The target was the 10 kDa chaperonin from Rhodospirillales: MAIAERVIFQPYVEAKRGGGVKPGLPVACRSPEDGQRRAEKAMAGGMIVGGHVVRIMADEDAGDYGEPEFLHVYGRVPEAA

The starting design was a 76-residue minibinder: SPAIIYDPKKVKTPEDFLEAVKKNHPELKPDPSQPKVRENKELKIWWAYFRDKNGRLVLIIGILTKKGVVLLRWNL

Computed backbone of the complex, before any changes:
């Protein structure tokens, strides 16, 4: 009964024609710490305007994939209503 | 990979979320082992798992915003 961790860094870039943000290409990360490092580097480099580091815990033997956990929020992200 | 923002007046239910996914990702089919749309009302997100034409698992997350729903796609 192995629980797998899946971590994604989801960058956001400025949307043209009216502001707001749009998702860039997501990056699979080795760990939450790897996701944080990638997000911080991308923010410092000025290539993105915001990001999420998100984790999904899965019991892959049972086929049970969990709720996305938004571990870290950087800069500008889509604002919840 | 591109996000789509939908009018919030048109995406109010899990069924609206599935319709938005089908429209934007017509090649995806709900994962038969976990086809239900899940919701976290505090985070204002919906998510569900799909399979692409090659059987690869795909997670779609909808973030509810005042301007509409932003769809994220992660190929797992």
């Amino acid at each position: 009964m192995a629980i797998a961790e899946r971590v994604i860094f989801q960058p956001y870039v400025e949307a043209k024609r009216g502001g707001g943000v749009k998702p860039g290409l997501p990056v699979a990360c080795r760990s939450p710490e790897d996701g944080q490092r990638r997000a911080e580097k991308a923010m410092a480099g000025g290539m993105i305007v915001g990001g999420h580091v998100v984790r999904i815990m899965a019991d892959e033997d049972a086929g049970d994939y969990g709720e996305p956990e938004f571990l870290h929020v950087y800069g500008r992200v889509p604002e919840a209503a | 990979s591109p996000a789509i923002i939908y009018d919030p007046k048109k995406v109010k239910t899990p069924e609206d979320f599935l319709e938005a996914v089908k429209k934007n990702h017509p090649e995806l089919k709900p994962d038969p082992s976990q086809p239900k749309v899940r919701e976290n009302k505090e985070l204002k997100i919906w998510w569900a798992y799909f399979r692409d034409k090659n059987g690869r698992l795909v997670l779609i997350i909808g973030i509810l915003t005042k301007k509409g729903v932003v769809l994220l796609r992660w190929n797992l």

All structures and binding outcomes described here were computed, not measured.

The site was largely a nonpolar surface. Binder Leu72 and Trp74 covered a patch including target Ile8, Gln10, Pro23 and Val54, while binder Trp47, Tyr49 and Leu57 lay along the target's Tyr65 to Pro68 segment. Binder residues 63 to 66 met the target's tail, Pro78 to Ala81. Each mutant was made from, and compared with, the current lead, initially the starting design.

The first mutant carried tryptophan in place of Ile63 and tyrosine in place of Thr65. Both original residues touched target Pro78, and Thr65 also reached target Glu79. Predicted binding was greatly diminished, and no reliable complex emerged. The large rings may have crowded the tail, although neither swap was tested alone.

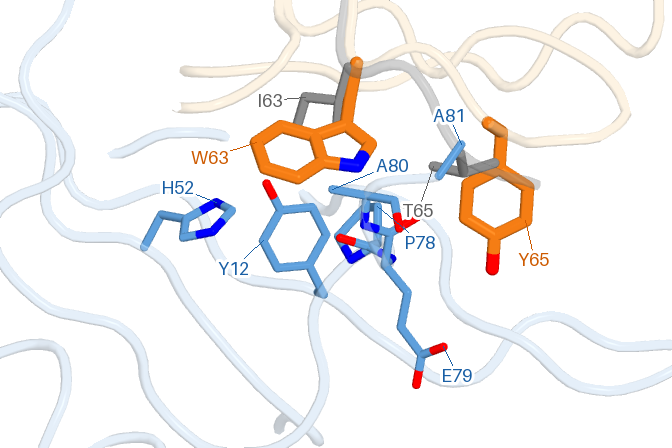
Tryptophan in place of Ile63 and tyrosine in place of Thr65, overlaid on the earlier pose, with old side chains gray, new ones orange, and target Tyr12, His52 and Pro78 to Ala81 blue. The close-ups each come from a single predicted structure, whose polar contacts are dashed; the description keeps to bonds found in a majority of the models.

Alanine in place of Leu64 shortened a residue whose backbone hydrogen-bonded to that of target Ala81. This mutant was predicted to bind far worse and could not be placed with confidence. Since alanine can make the same backbone bond, the leucine side chain perhaps supported the binder's own fold.

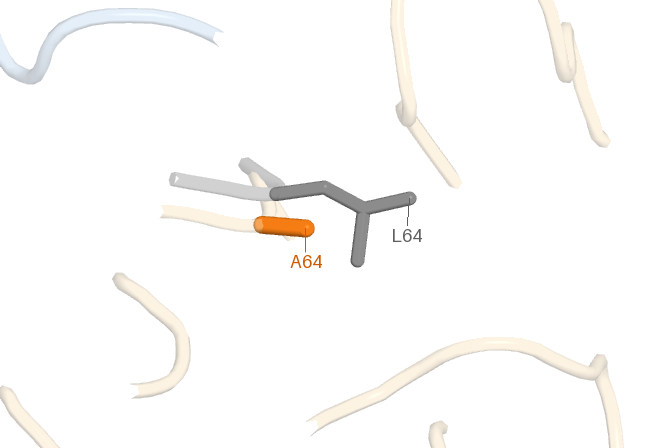
Alanine in place of Leu64, with no target residue near enough to show.

Isoleucine in place of Trp74 removed a ring that contacted target Ile8, Pro26, Val54 and Ile56 and hydrogen-bonded to target Gln10. The swap was unfavorable for modelled binding. Of these partners isoleucine kept only Ile8, which suggested that it was too small to span the patch.

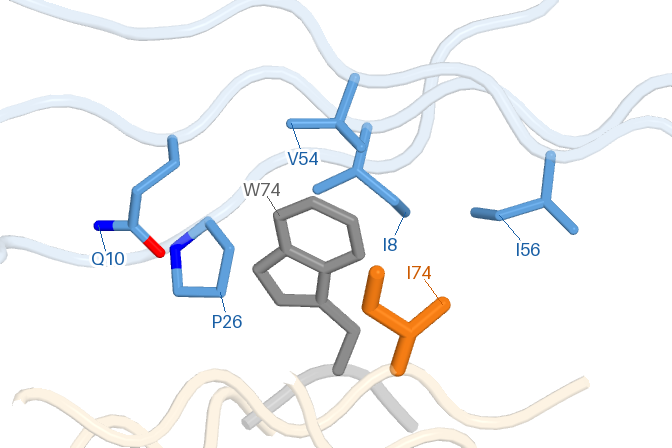
Isoleucine in place of Trp74, beside target Ile8, Gln10, Pro26, Val54 and Ile56.

The next mutant had threonine in place of Leu57, which rested against target Tyr65. Predicted binding was preserved. Threonine still met the ring, and binder Gln34 gained a hydrogen bond to the backbone of target Gly63. A smaller, uncharged side chain apparently sufficed.

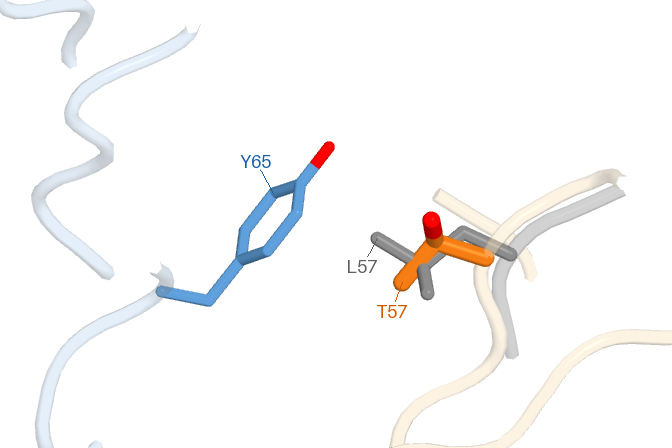
Threonine in place of Leu57, beside target Tyr65.

Glutamate in place of Lys67 was paired with phenylalanine in place of Trp74. The lysine only grazed target Gly18, whereas the tryptophan covered the patch around target Ile8. This mutant was predicted to bind far better and became the current lead. Phe74 contacted target Ile8, Gln10, Pro26 and Val54 without the former hydrogen bond, and binder Ile61 reached target Phe70. A compact, wholly nonpolar ring plausibly suited the patch, but the gain could not be assigned to either swap alone.

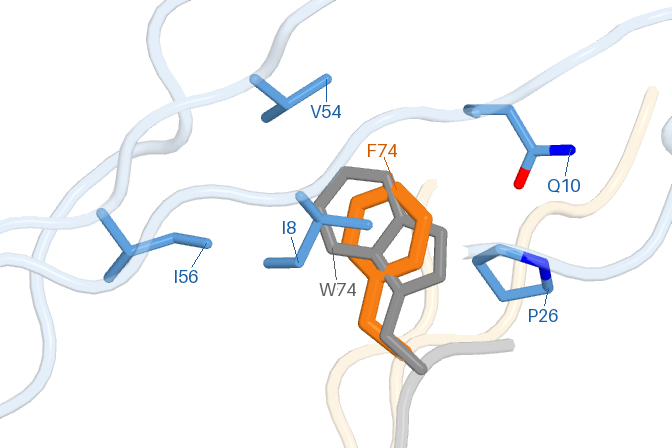
Phenylalanine in place of Trp74, among target Ile8, Gln10, Pro26, Val54 and Ile56.

Another mutant combined arginine in place of Lys44 with tyrosine in place of Leu72. The lysine lay against target Ala80 and Ala81, hydrogen-bonding to the latter's backbone, and the leucine touched target Gln10, Tyr12 and Pro23. The pair was strongly unfavorable for computed binding, leaving no dependable arrangement of the chains. Tyrosine may have been too bulky, though arginine could also have disturbed the hold on the tail.

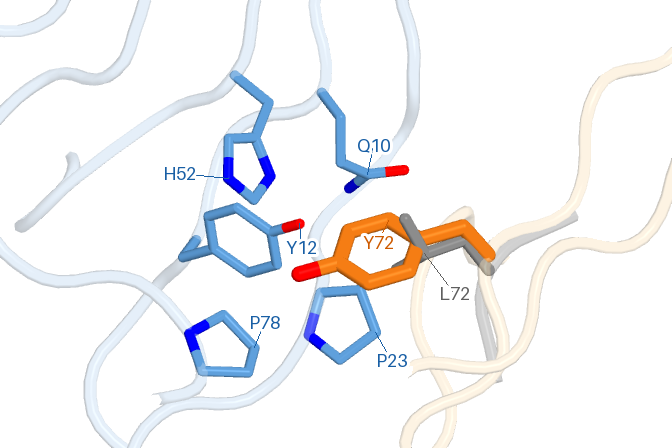
Tyrosine in place of Leu72, overlaid on the earlier pose near target Gln10, Tyr12, Pro23, His52 and Pro78.

Valine in place of Leu57 and phenylalanine in place of Leu59 altered residues that touched target Tyr65 and Ile56, respectively. Predicted binding was diminished. Val57 scarcely reached target Tyr65, while Phe59 contacted target Ile56, Tyr65 and Pro68. The binder shifted, possibly to accommodate the ring, and the hydrogen bond from its Tyr49 moved from the backbone of target Gly66 to that of Tyr65.

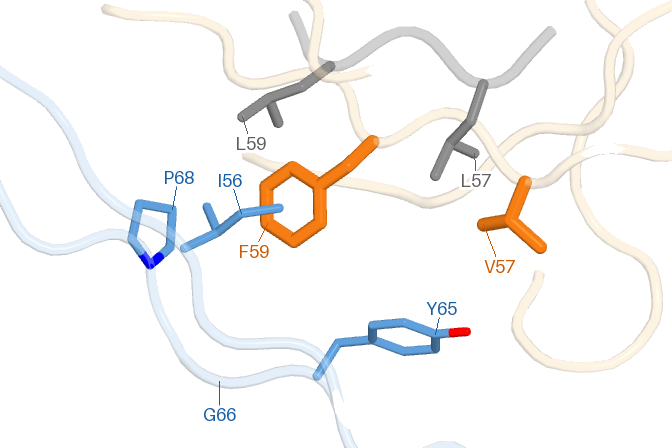
Valine in place of Leu57 and phenylalanine in place of Leu59, near target Ile56, Tyr65, Gly66 and Pro68.

Serine in place of Ile63 changed a nonpolar neighbor of target Pro78. The mutant was expected to bind about as well as the current lead. Serine made no lasting target contact, but binder Lys66 gained a salt bridge and a backbone hydrogen bond with target Glu79, which may have offset the lost packing.

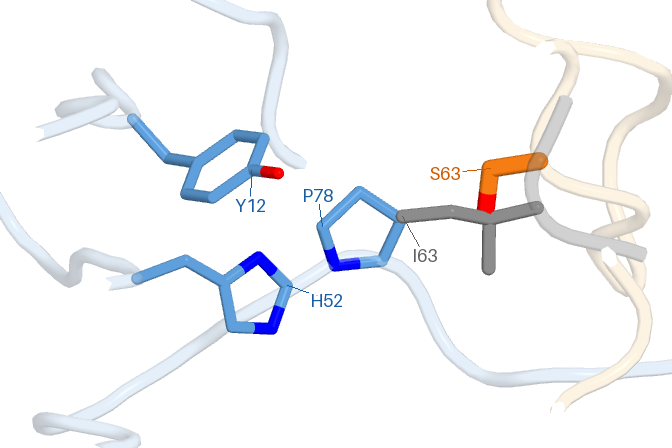
Serine in place of Ile63, near target Tyr12, His52 and Pro78.

Tyrosine in place of Phe74 added a hydroxyl to the ring lying on target Ile8, Gln10, Pro26 and Val54. This was unfavorable for predicted binding. Tyrosine hydrogen-bonded to target Gln10 but lost target Val54, suggesting that a polar bond here did not repay poorer nonpolar packing.

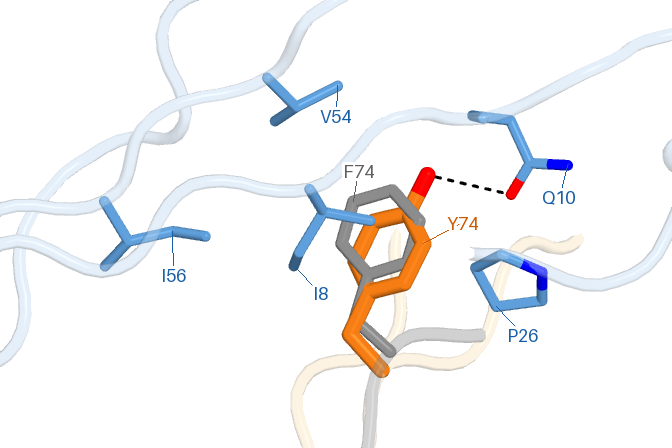
Tyrosine in place of Phe74, beside target Ile8, Gln10, Pro26, Val54 and Ile56.

Phenylalanine in place of Leu59, the neighbor of target Ile56, was then tested alone. Modelled binding was sharply diminished. The ring touched target Ile56 and Pro68, but the binder shifted again, parting its Tyr49 from target Gly66 and its Leu57 from target Tyr65. Bulk at position 59 seemed to displace the surrounding contacts, an effect that the smaller Val57 may have eased earlier.

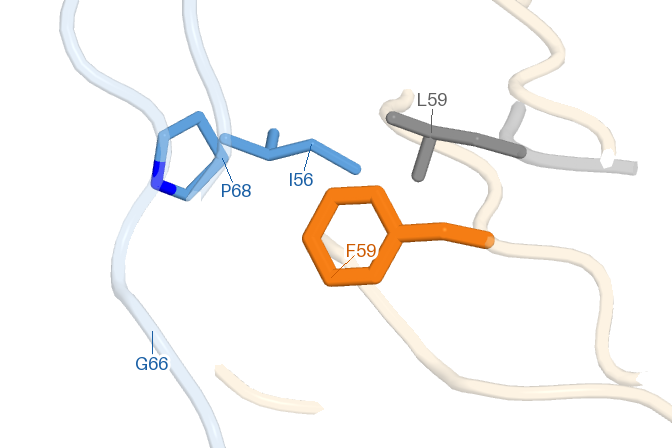
Phenylalanine in place of Leu59, near target Ile56, Gly66 and Pro68.

Glutamate in place of Leu57 introduced a charge where leucine had met target Tyr65. This mutant was predicted to bind far worse. The contact persisted, so, given that neutral threonine was tolerated, the likely cost was partly shielding a carboxylate from water against an aromatic ring.

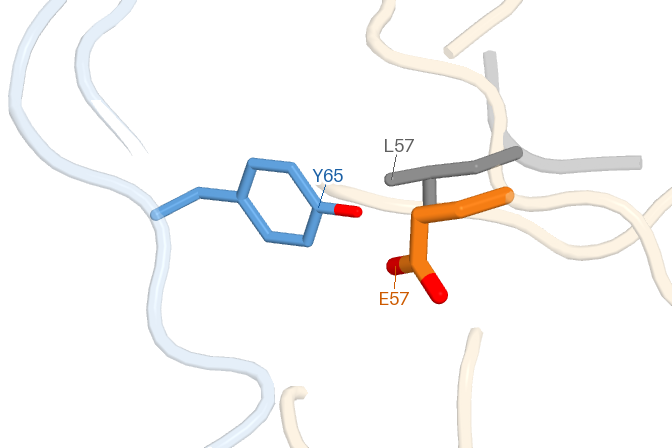
Glutamate in place of Leu57, beside target Tyr65.

Arginine in place of Leu72 changed the residue seated among target Gln10, Tyr12 and Pro23. The swap was highly unfavorable for computed binding, and the binder's placement became uncertain. A long, charged side chain probably did not fit, consistent with the mutant that had included tyrosine here.

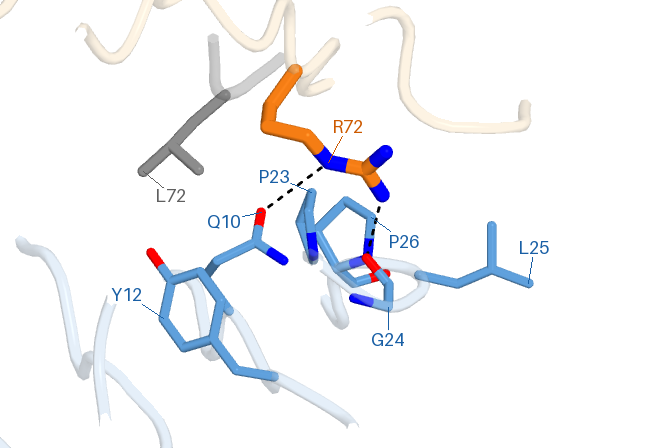
Arginine in place of Leu72, near target Gln10, Tyr12 and Pro23 to Pro26.

The following mutant carried tyrosine in place of Trp47, which lay over target Glu67 and Pro68. Predicted binding was enhanced, and this became the current lead. Tyrosine kept both contacts and added a hydrogen bond to target Glu67, while binder Leu76 reached target Arg6 and Ile56. The benefit plausibly came from giving the carboxylate a hydroxyl partner while retaining aromatic packing.

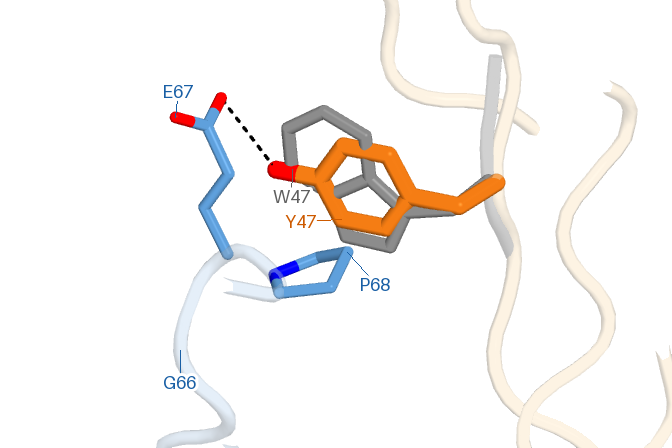
Tyrosine in place of Trp47, beside target Gly66, Glu67 and Pro68.

Lysine in place of Ser33 lengthened a loop residue with no consistent target contact. The mutant was predicted to bind about the same and was not retained. Lysine merely brushed target Gly63 and probably stayed mostly in solvent.

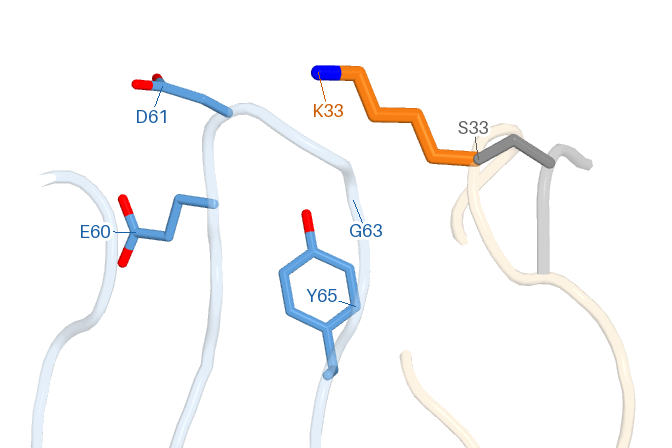
Lysine in place of Ser33, near target Glu60, Asp61, Gly63 and Tyr65.

Isoleucine in place of Ser1 altered the binder's amino terminus, which lightly touched target Leu25. The swap was unfavorable for modelled binding. Isoleucine touched that residue just as lightly, so the contacts offered no explanation.

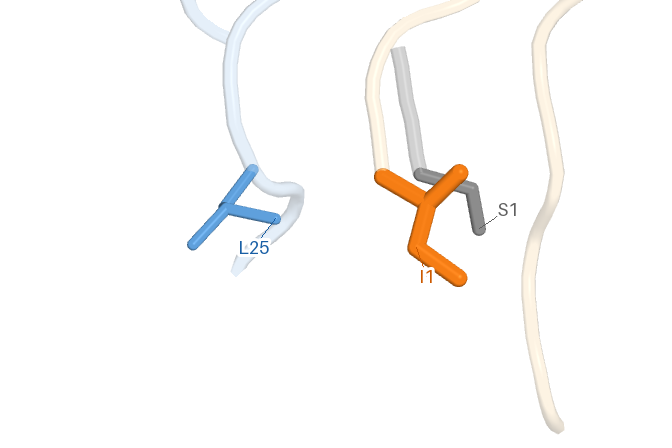
Isoleucine in place of Ser1, near target Leu25.

Glutamate in place of Leu71 put a charge on a strand position that made only glancing contact with target Pro23. Predicted binding was enhanced, and the swap was kept. The contact remained marginal, while binder Ala3 gained target Lys22 and binder Ile61 lost target Phe70. These changes did not clearly account for the improvement.

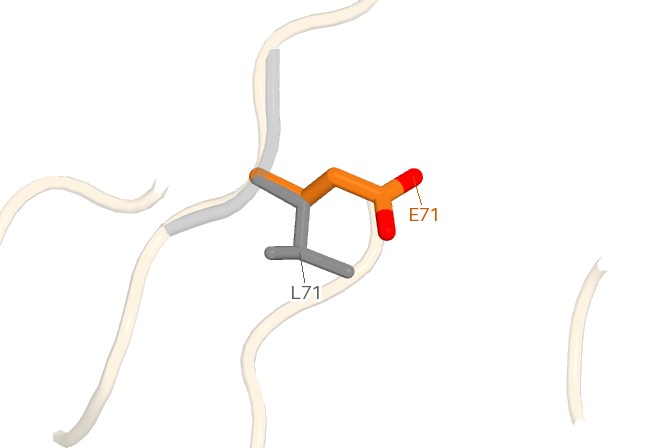
Glutamate in place of Leu71, with no target residue near enough to show.

This mutant was the best design overall and was predicted to bind far better than the start, with a confidently modelled interface. It carried tyrosine in place of Trp47, glutamate in place of both Lys67 and Leu71, and phenylalanine in place of Trp74.

Its sequence was: SPAIIYDPKKVKTPEDFLEAVKKNHPELKPDPSQPKVRENKELKIWYAYFRDKNGRLVLIIGILTKEGVVELRFNL

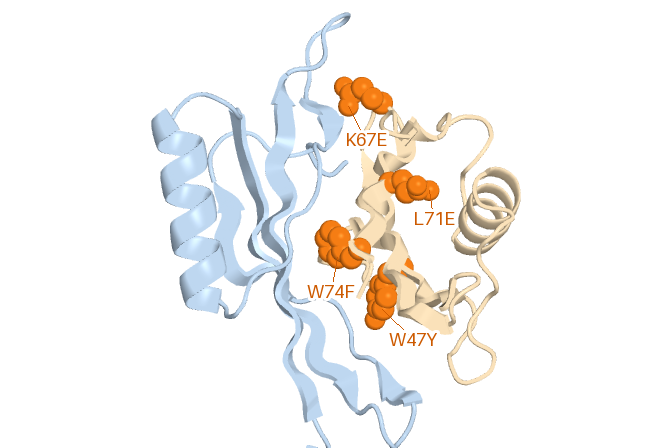
The whole final complex, with the target pale blue, the binder pale orange and the side chains that differ from the start as orange spheres.

Taken together, the predictions favored closely fitted nonpolar side chains at the center of the interface: phenylalanine at binder position 74 over target Ile8, Pro26 and Val54, leucine at 72 against target Tyr12 and Pro23, and leucine at 59 against target Ile56. Alongside these, they favored tyrosine at 47 to hydrogen-bond with target Glu67, an uncharged residue at 57 beside target Tyr65, and leucine at 64, where the binder's backbone paired with the target's tail. Position 63 accepted isoleucine or serine, while glutamate at 71 and serine at 1 were preferred for unclear reasons. The predictions argued against extra bulk at 59, arginine at 72, glutamate at 57, large rings at 63 and 65 together, and giving up nonpolar coverage at 74, even in exchange for a hydrogen bond.